# Reading an antibody interface on a bacterial globin

Our target is a globin from the Sphingomonadales, an order of bacteria, and the sequence we use may be one domain of the full protein. The site is mostly helical: two helices joined by a short loop, and another helix alongside, presenting a hydrophobic patch among charged side chains.

Here is the target: MADPRSALIQARLERYVAERGDPAAAVLDRFFARYPEARANFARHSPGNPEKLETEMVGNTLYYVMTWFDSPVEARIYFDTSVPQHRVALDVPPDWYRAFIEVTLDEIEAAVPAEGAAEAAAWAEVREALVGLVERNRFV

And here is our starting binder, an antibody Fv: VH: QVQLVQSGAEVKKPGASVKVSCKASGYTSTYYISHWVRQAPGQGLEWMGRIVSFSPSTKYAPRLQDRVTMTRDTSTSTVYMELSSLRSEDTAVYYCARDYNKSKIYWGQGTTVTVSS VL: DVVMTQSPLSLPVTLGQPASISCKSSQSFSSERDLRYFNWFQQRPGQSPRRLIYWASKRDSGVPDRFSGSGSGTDFTLKISRVEAEDVGVYYCMQNLVDYATFGQGTRLEIK

Folding the sequences together gives this model.
Amino acid sequence: MADPRSALIQARLERYVAERGDPAAAVLDRFFARYPEARANFARHSPGNPEKLETEMVGNTLYYVMTWFDSPVEARIYFDTSVPQHRVALDVPPDWYRAFIEVTLDEIEAAVPAEGAAEAAAWAEVREALVGLVERNRFV
Amino acid sequence: QVQLVQSGAEVKKPGASVKVSCKASGYTSTYYISHWVRQAPGQGLEWMGRIVSFSPSTKYAPRLQDRVTMTRDTSTSTVYMELSSLRSEDTAVYYCARDYNKSKIYWGQGTTVTVSS
Amino acid sequence: DVVMTQSPLSLPVTLGQPASISCKSSQSFSSERDLRYFNWFQQRPGQSPRRLIYWASKRDSGVPDRFSGSGSGTDFTLKISRVEAEDVGVYYCMQNLVDYATFGQGTRLEIK
């Protein structure tokens, strides 16, 4: 049975996309303003088309934001695998991974006001959950 | 480079249905809204509806909502518009459009649908 | 239905001169956020439509700065500061403020 909080997450993202389109470019602007050195890392690991990898990472983050309440085990498996793998194989420090999640949520929350306390609480809960998944894998 | 490619022209009889496809290449995000707009010969633009790719949710023009259905296949970045119970006044060029980012909207090349007895 | 009414419907202009197109909405754009749901489109002969202006006043990528949009409430204006030959076509305003979008009737811009 679908968790009703998933609908609150989806509704806010729908309003964002209706007003601003795909979040990817704006999220990437926030991230690279904070970590400009990360551009070289994406270019090194996706020669010829780093923009595709960058966009896919925003899309993956949004996928786990939208599915957290209905599929938390899927998110746990993904982050438990990818955070250590990105650190070891791709030179992605956990700080960048955490910041990437944070700036994705920051962009949407800054652009689109929450409609009611339940929507705000659901978005805050997803933030805490996904950041927590990065943090529990920081030293693995 | 993003390109939207629509399916080919259709000739239909009154009462039939038509399904037009619109496939994106060069950009594979699943976070977009796709719109359908039609234009009868010599006439202006008429908005038909839109689909949000990731929910998915749809909204249709009130005059068409009993006859139009929009669907998508995110794995192929394709959106479909189906119009049923066709009438001669449905003869038009049908355009898809996608809003991928705040500063650019993309358009398909148009699909001519001709409804004649 | 929200009705978008454009004037003029036909606009002959001399090359290099300014042009102005008006759009009136039957429903008011009462807040600053509402303006995010007002757009201008151009359709050159034989081509697909192209968005020129979004959020009432912001230019789409690749749109020359001779195009500008303004307005609030029920009254909106598209201006072209110096008309060029490539500007020939039909211009449409569009709202999607309510559950559905509607276009104006179109304004045909022609070179005298």

Every structure and binding verdict that follows comes from prediction, with nothing measured. Numbering runs sequentially along each chain, without an antibody scheme. Binder residues are labelled heavy or light, and all others belong to the target.

At the outset, heavy Tyr31 and Phe54 cover the hydrophobic patch around target Leu13 and Met66, while polar side chains meet target Glu14, Glu19 and Asp22. Each mutant is built from, and compared with, the best design so far, which we call the parent sequence.

## The acidic residues and their partners

We begin with heavy S29L, F54Y and S57G. Relative to the parent sequence, they are predicted to strongly disfavor complex formation. In the parent, heavy Ser29 hydrogen-bonds to target Asp22, heavy Ser57 does the same with Glu14, and heavy Phe54 lies on the hydrophobic patch. The mutant cannot be placed reliably, so we can only suspect that the acids miss their hydroxyl partners, or that the patch resists a new hydroxyl.

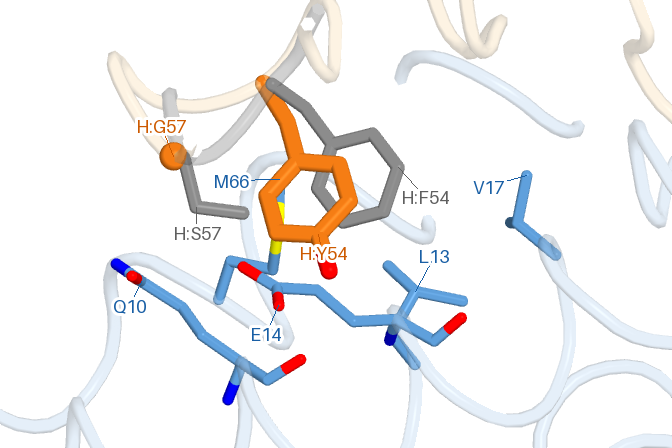
Heavy F54Y and S57G, overlaid on the parent pose, with old side chains gray, new ones orange, and target residues including Leu13, Glu14 and Met66 blue. Each close-up shows one of several predicted models, with close polar atoms joined by dashes; the description keeps to bonds found in a majority of the models.

Next come heavy Y32M and K102Q with light R36S. In silico, affinity declines sharply. Heavy Tyr32 only grazes the target, but heavy Lys102 rests against target Arg20, and light Arg36 forms a salt bridge with Glu19. No dependable structure emerges, though removing positive charge near an acidic site is a plausible cost.

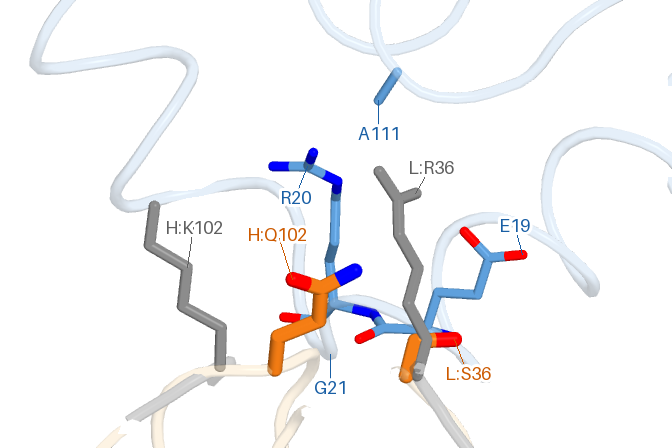
Heavy K102Q and light R36S, overlaid on the parent pose near target Glu19 and Arg20.

Now take heavy Y100K with light R36M and W55S. Predicted binding is severely impaired. Heavy position 100 loses its backbone hydrogen bond to target Asp22, light Met36 cannot replace the salt bridge to Glu19, and light Ser55 falls short of Glu19 and Arg20, which the tryptophan reaches. Heavy Tyr27 also lets go of Asp22, and heavy Lys102 of Arg20, so the hold on this whole stretch seems to loosen.

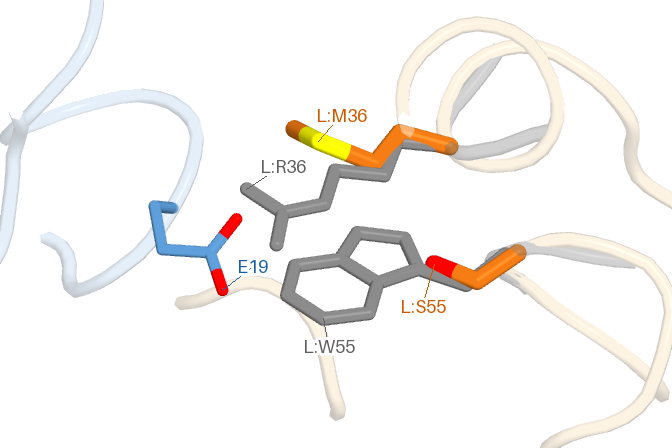
Light R36M and W55S beside target Glu19, with the parent overlaid on the new pose.

Carrying heavy S55L, S57N and K102H, the modelled complex appears far less stable. In the parent, both heavy serines donate hydrogen bonds to target Glu14. Leucine's side chain cannot do that, and asparagine needs a different geometry. Without a trustworthy pose, we cannot separate these effects from the histidine introduced beside target Arg20.

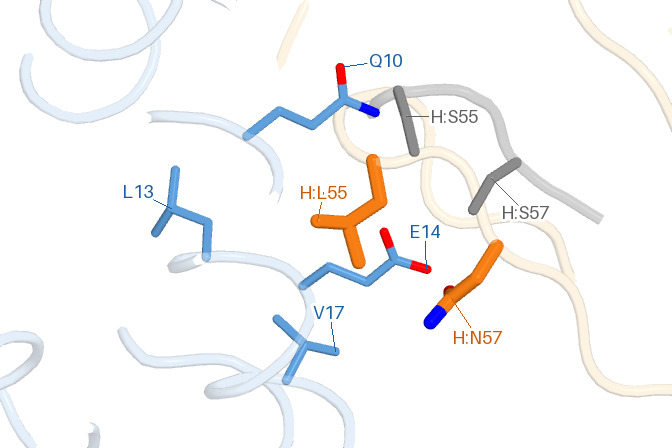
Heavy S55L and S57N with target Gln10, Leu13, Glu14 and Val17.

## The hydrophobic patch and its surroundings

Relative to the parent sequence, heavy Y31F seems to leave predicted complex formation unaffected. This CDR-H1 ring gives up its hydrogen bonds to the backbone of target Gly59 and Tyr63, but stays against Leu13, Gly59, Leu62 and Met66 and now meets Asp22. Apparently the hydroxyl is dispensable. With no gain, we keep the parent.

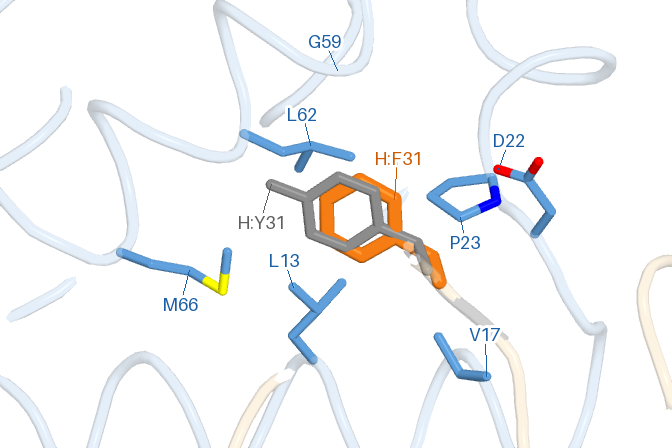
Heavy Y31F among target Leu13, Asp22, Gly59, Leu62 and Met66.

Consider heavy Y31W and F54L with light R36K. Computed affinity falls far below the parent's. Each swap looks conservative, yet together they enlarge one ring on the hydrophobic patch, remove the other, and shorten a partner of target Glu19. Shape may matter as much as chemical class, although we have no reliable model to confirm it.

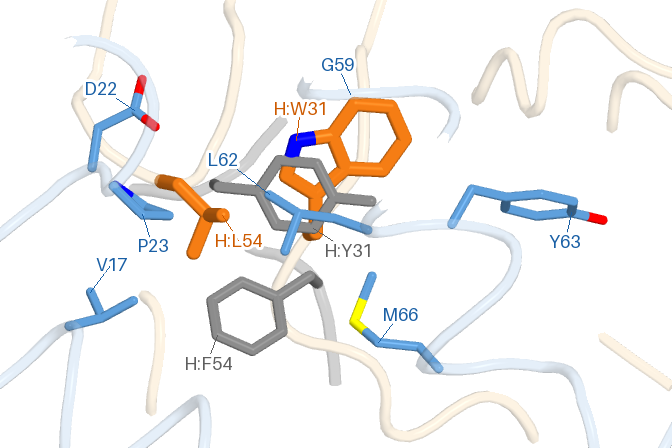
Heavy Y31W and F54L with target Val17, Gly59, Leu62 and Met66.

Under heavy T30R, predicted binding is improved. The threonine has no lasting contact, whereas arginine reaches across to lie against target Gly59 and hydrogen-bond to Asn60. Next door, heavy Ser29 settles against Asp22. A long side chain with a polar tip seems to extend the interface here, and this mutant becomes the parent sequence.

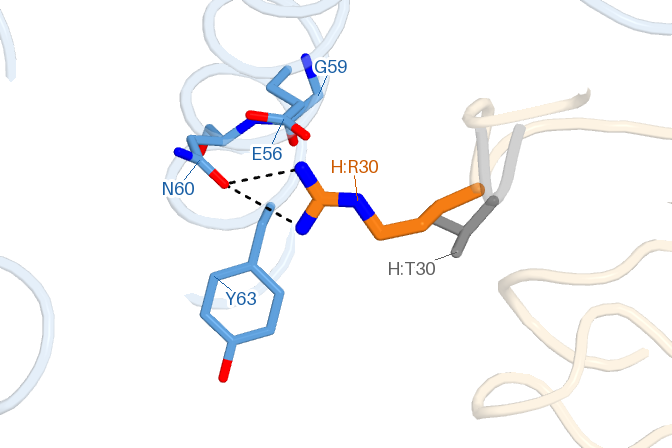
Heavy T30R with target Glu56, Gly59, Asn60 and Tyr63.

With heavy T28W, S29Y and V52H, the predicted complex appears much less stable. In the parent, heavy Thr28 brushes target Lys52, heavy Ser29 hydrogen-bonds to Asp22, and heavy Val52 leans on Glu14. All become bulky rings. Crowding is a reasonable guess, but the mutant's placement is too uncertain to locate it.

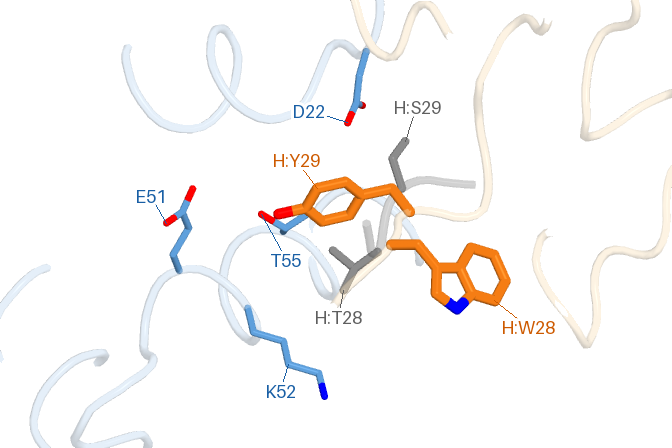
Heavy T28W and S29Y, overlaid on the parent pose near target Asp22, Lys52 and Thr55.

Heavy S29H, R30Y and S57R together are expected to strongly disfavor complex formation. They replace the side chains that hydrogen-bond to target Asp22, Asn60 and Glu14, respectively. The newcomers can form hydrogen bonds too, but presumably at unsuitable distances or angles, and no convincing pose results.

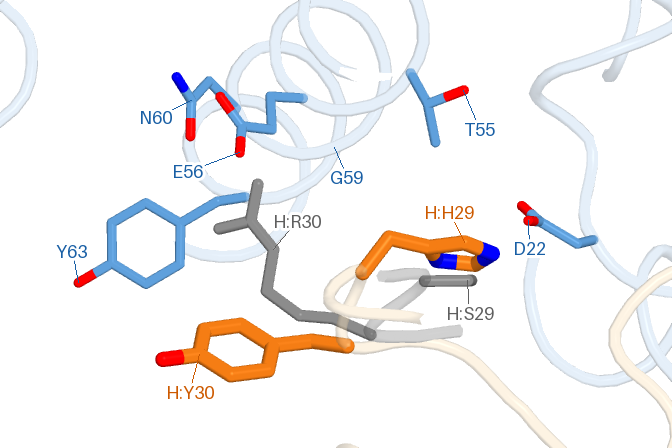
Heavy S29H and R30Y, overlaid on the parent pose near target Asp22, Gly59 and Asn60.

Now we combine heavy Y31F, V52P and Y100P. In silico, affinity improves over the parent sequence. Heavy Phe31 keeps the hydrophobic packing and adds target Asp22 and Pro23, while its backbone and that of heavy Arg30 hydrogen-bond to Asp22. Heavy Pro52 eases away from Glu14, and heavy Pro100 retains the backbone bond to Asp22. Elsewhere, heavy Ser55 gains contact with Gln10 and light Trp55 packs against Glu19, though heavy Lys102 loses its backbone bond to Arg20.

Since heavy Y31F alone is neutral in an earlier parent, the prolines may help by shaping their loops, but neither is isolated. We carry all three mutations forward.

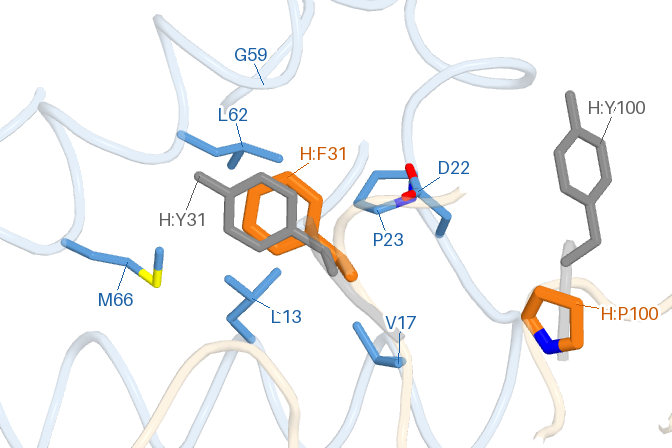
Heavy Y31F and Y100P with target Leu13, Asp22, Pro23 and Leu62.

## The heavy loops along the polar rim

Under heavy N101R, predicted binding is preserved. In CDR-H3, the asparagine only skims target Arg20 and Gly21. Arginine lies against both and against Ala18, whose backbone it hydrogen-bonds. The contacts do not explain why this brings no gain, and the parent sequence stays.

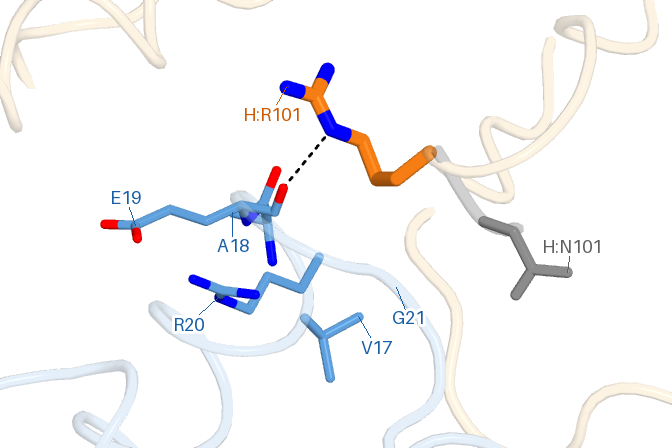
Heavy N101R near target Ala18, Arg20 and Gly21, with the parent overlaid on the new pose.

Carrying heavy F31N, I33V and N101E, the modelled complex appears far less stable. These mutations remove a ring from the hydrophobic patch, trim the side chain covering target Val17 and Ala18, and add an acid near an acidic stretch. Lost packing is a likely contributor, though there is no credible pose to inspect.

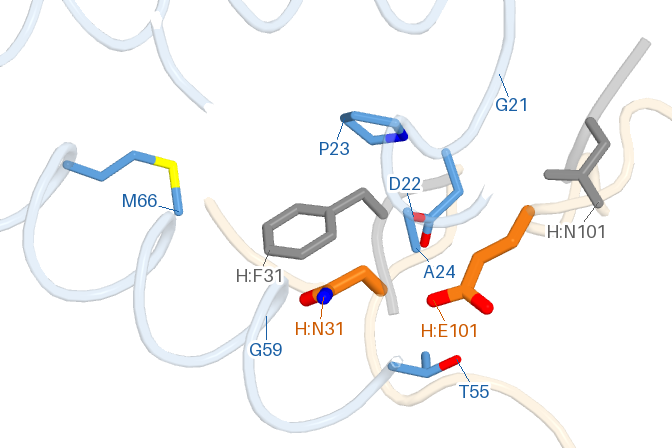
Heavy F31N and N101E, overlaid on the parent pose near target Gly21, Asp22, Gly59 and Met66.

Heavy S55T seems to leave computed complex formation unchanged. Like serine, threonine touches target Gln10 and Glu14 and hydrogen-bonds to the latter. There appears to be room for its extra methyl group but no reward, so we keep serine.

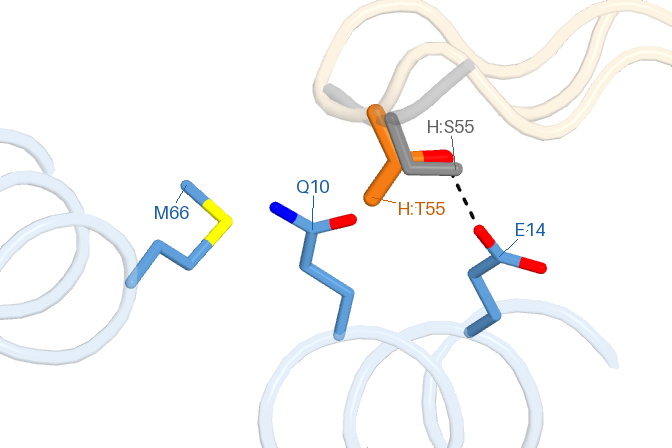
Heavy S55T with target Gln10, Glu14 and Met66.

For heavy N101D, predicted affinity is on par with the parent sequence. Aspartate, like asparagine, makes only glancing contact with target Arg20 and Gly21. This position tolerates either charge, suggesting that it contributes little in this parent, which we retain.

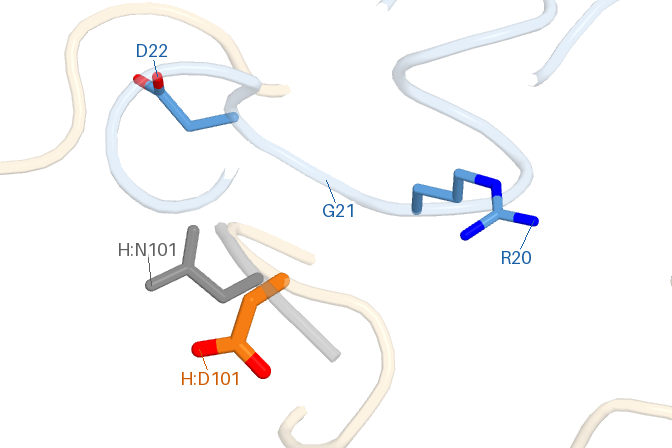
Heavy N101D beside target Arg20, Gly21 and Asp22.

Under heavy R30I and S55K with light Y37N, modelled binding is greatly impaired. Heavy Ile30 keeps the backbone bond to target Asp22 but loses Gly59 and Asn60. Heavy Lys55 touches only Gln10, forming no salt bridge to replace the hydrogen bond to Glu14. Light Asn37 no longer reaches Glu19. The penalty may be shared among these separate losses.

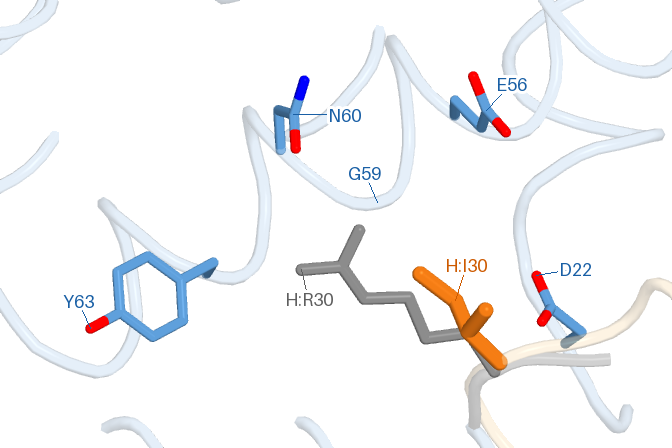
Heavy R30I with target Asp22, Gly59 and Asn60.

With heavy P52I, the predicted complex appears less stable. Isoleucine makes fuller contact with target Glu14 than proline does. However, the backbones of heavy Arg30 and Phe31 lose their bonds to target Asp22, and light Arg36 loses packing against Glu19. We can infer that extra bulk in CDR-H2 shifts the binder enough to cost contacts elsewhere. Proline stays.

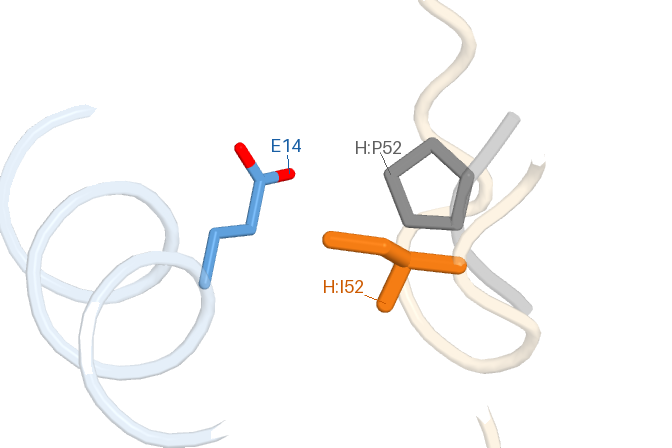
Heavy P52I beside target Glu14.

Relative to the parent sequence, heavy S29Y, D99L and N101R are predicted to favor complex formation. Heavy Tyr29 trades a hydrogen bond to target Asp22 for broader packing across Asp22, Ala24 and Thr55. Heavy Leu99 just reaches Ala18, replacing an acid with no stable contact. Heavy Arg101 makes backbone hydrogen bonds with Ala18 and Glu19, plus a salt bridge to Glu19.

The neighbors adjust as well. Heavy Phe31 takes over from heavy Pro100 in bonding to the backbone of target Asp22, and light Arg33 gives up its bonds to Glu19 and Ala111. We have seen heavy S29Y in a losing combination and heavy N101R neutral alone, so context seems to matter, and no single mutation earns the credit. All three are kept.

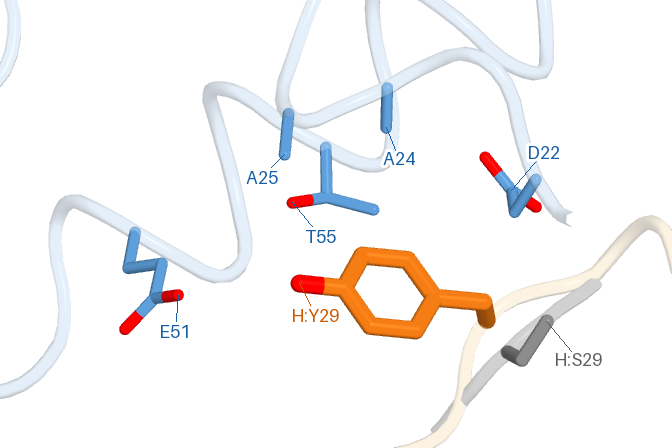
Heavy S29Y with target Asp22, Ala24 and Thr55.

## The interface as a whole

That mutant is our best design, predicted to bind far better than the start, with a confidently modelled interface. It carries heavy S29Y, T30R, Y31F, V52P, D99L, Y100P and N101R, and its light chain is unchanged.

Here is its sequence: VH: QVQLVQSGAEVKKPGASVKVSCKASGYTYRFYISHWVRQAPGQGLEWMGRIPSFSPSTKYAPRLQDRVTMTRDTSTSTVYMELSSLRSEDTAVYYCARLPRKSKIYWGQGTTVTVSS VL: DVVMTQSPLSLPVTLGQPASISCKSSQSFSSERDLRYFNWFQQRPGQSPRRLIYWASKRDSGVPDRFSGSGSGTDFTLKISRVEAEDVGVYYCMQNLVDYATFGQGTRLEIK

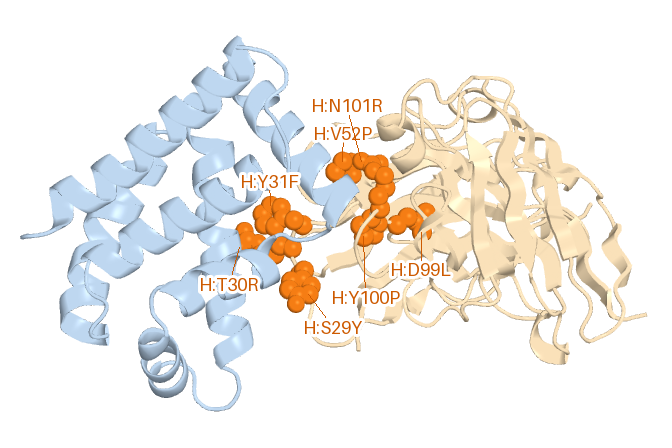
The whole final complex, with the target pale blue, the binder pale orange, and side chains that differ from the start as orange spheres.

So what does this globin want? On the patch formed by target Leu13, Val17, Leu62 and Met66, the predictions favor phenyl rings at heavy 31 and 54, supported by heavy Ile33. They favor a long hydrogen-bond donor at heavy 30, where arginine reaches target Asn60 and provides the only gain traced to a single mutation.

They also favor partners for the target's acids. Glu14 meets heavy Arg50 and the small hydroxyl of heavy Ser57, with serine or threonine acceptable nearby at heavy 55. Glu19 pairs with heavy Arg101 and light Arg36. Asp22 is held by the backbone of heavy 30 and 31, with heavy Tyr29 alongside. Prolines at heavy 52 and 100 suit this arrangement.

The predictions argue against extra bulk at heavy 52, and against combinations that resize the central rings or strip the acids of their partners. Above all, they favor new contacts that leave the rest of the site well covered, since a local gain can cost more elsewhere.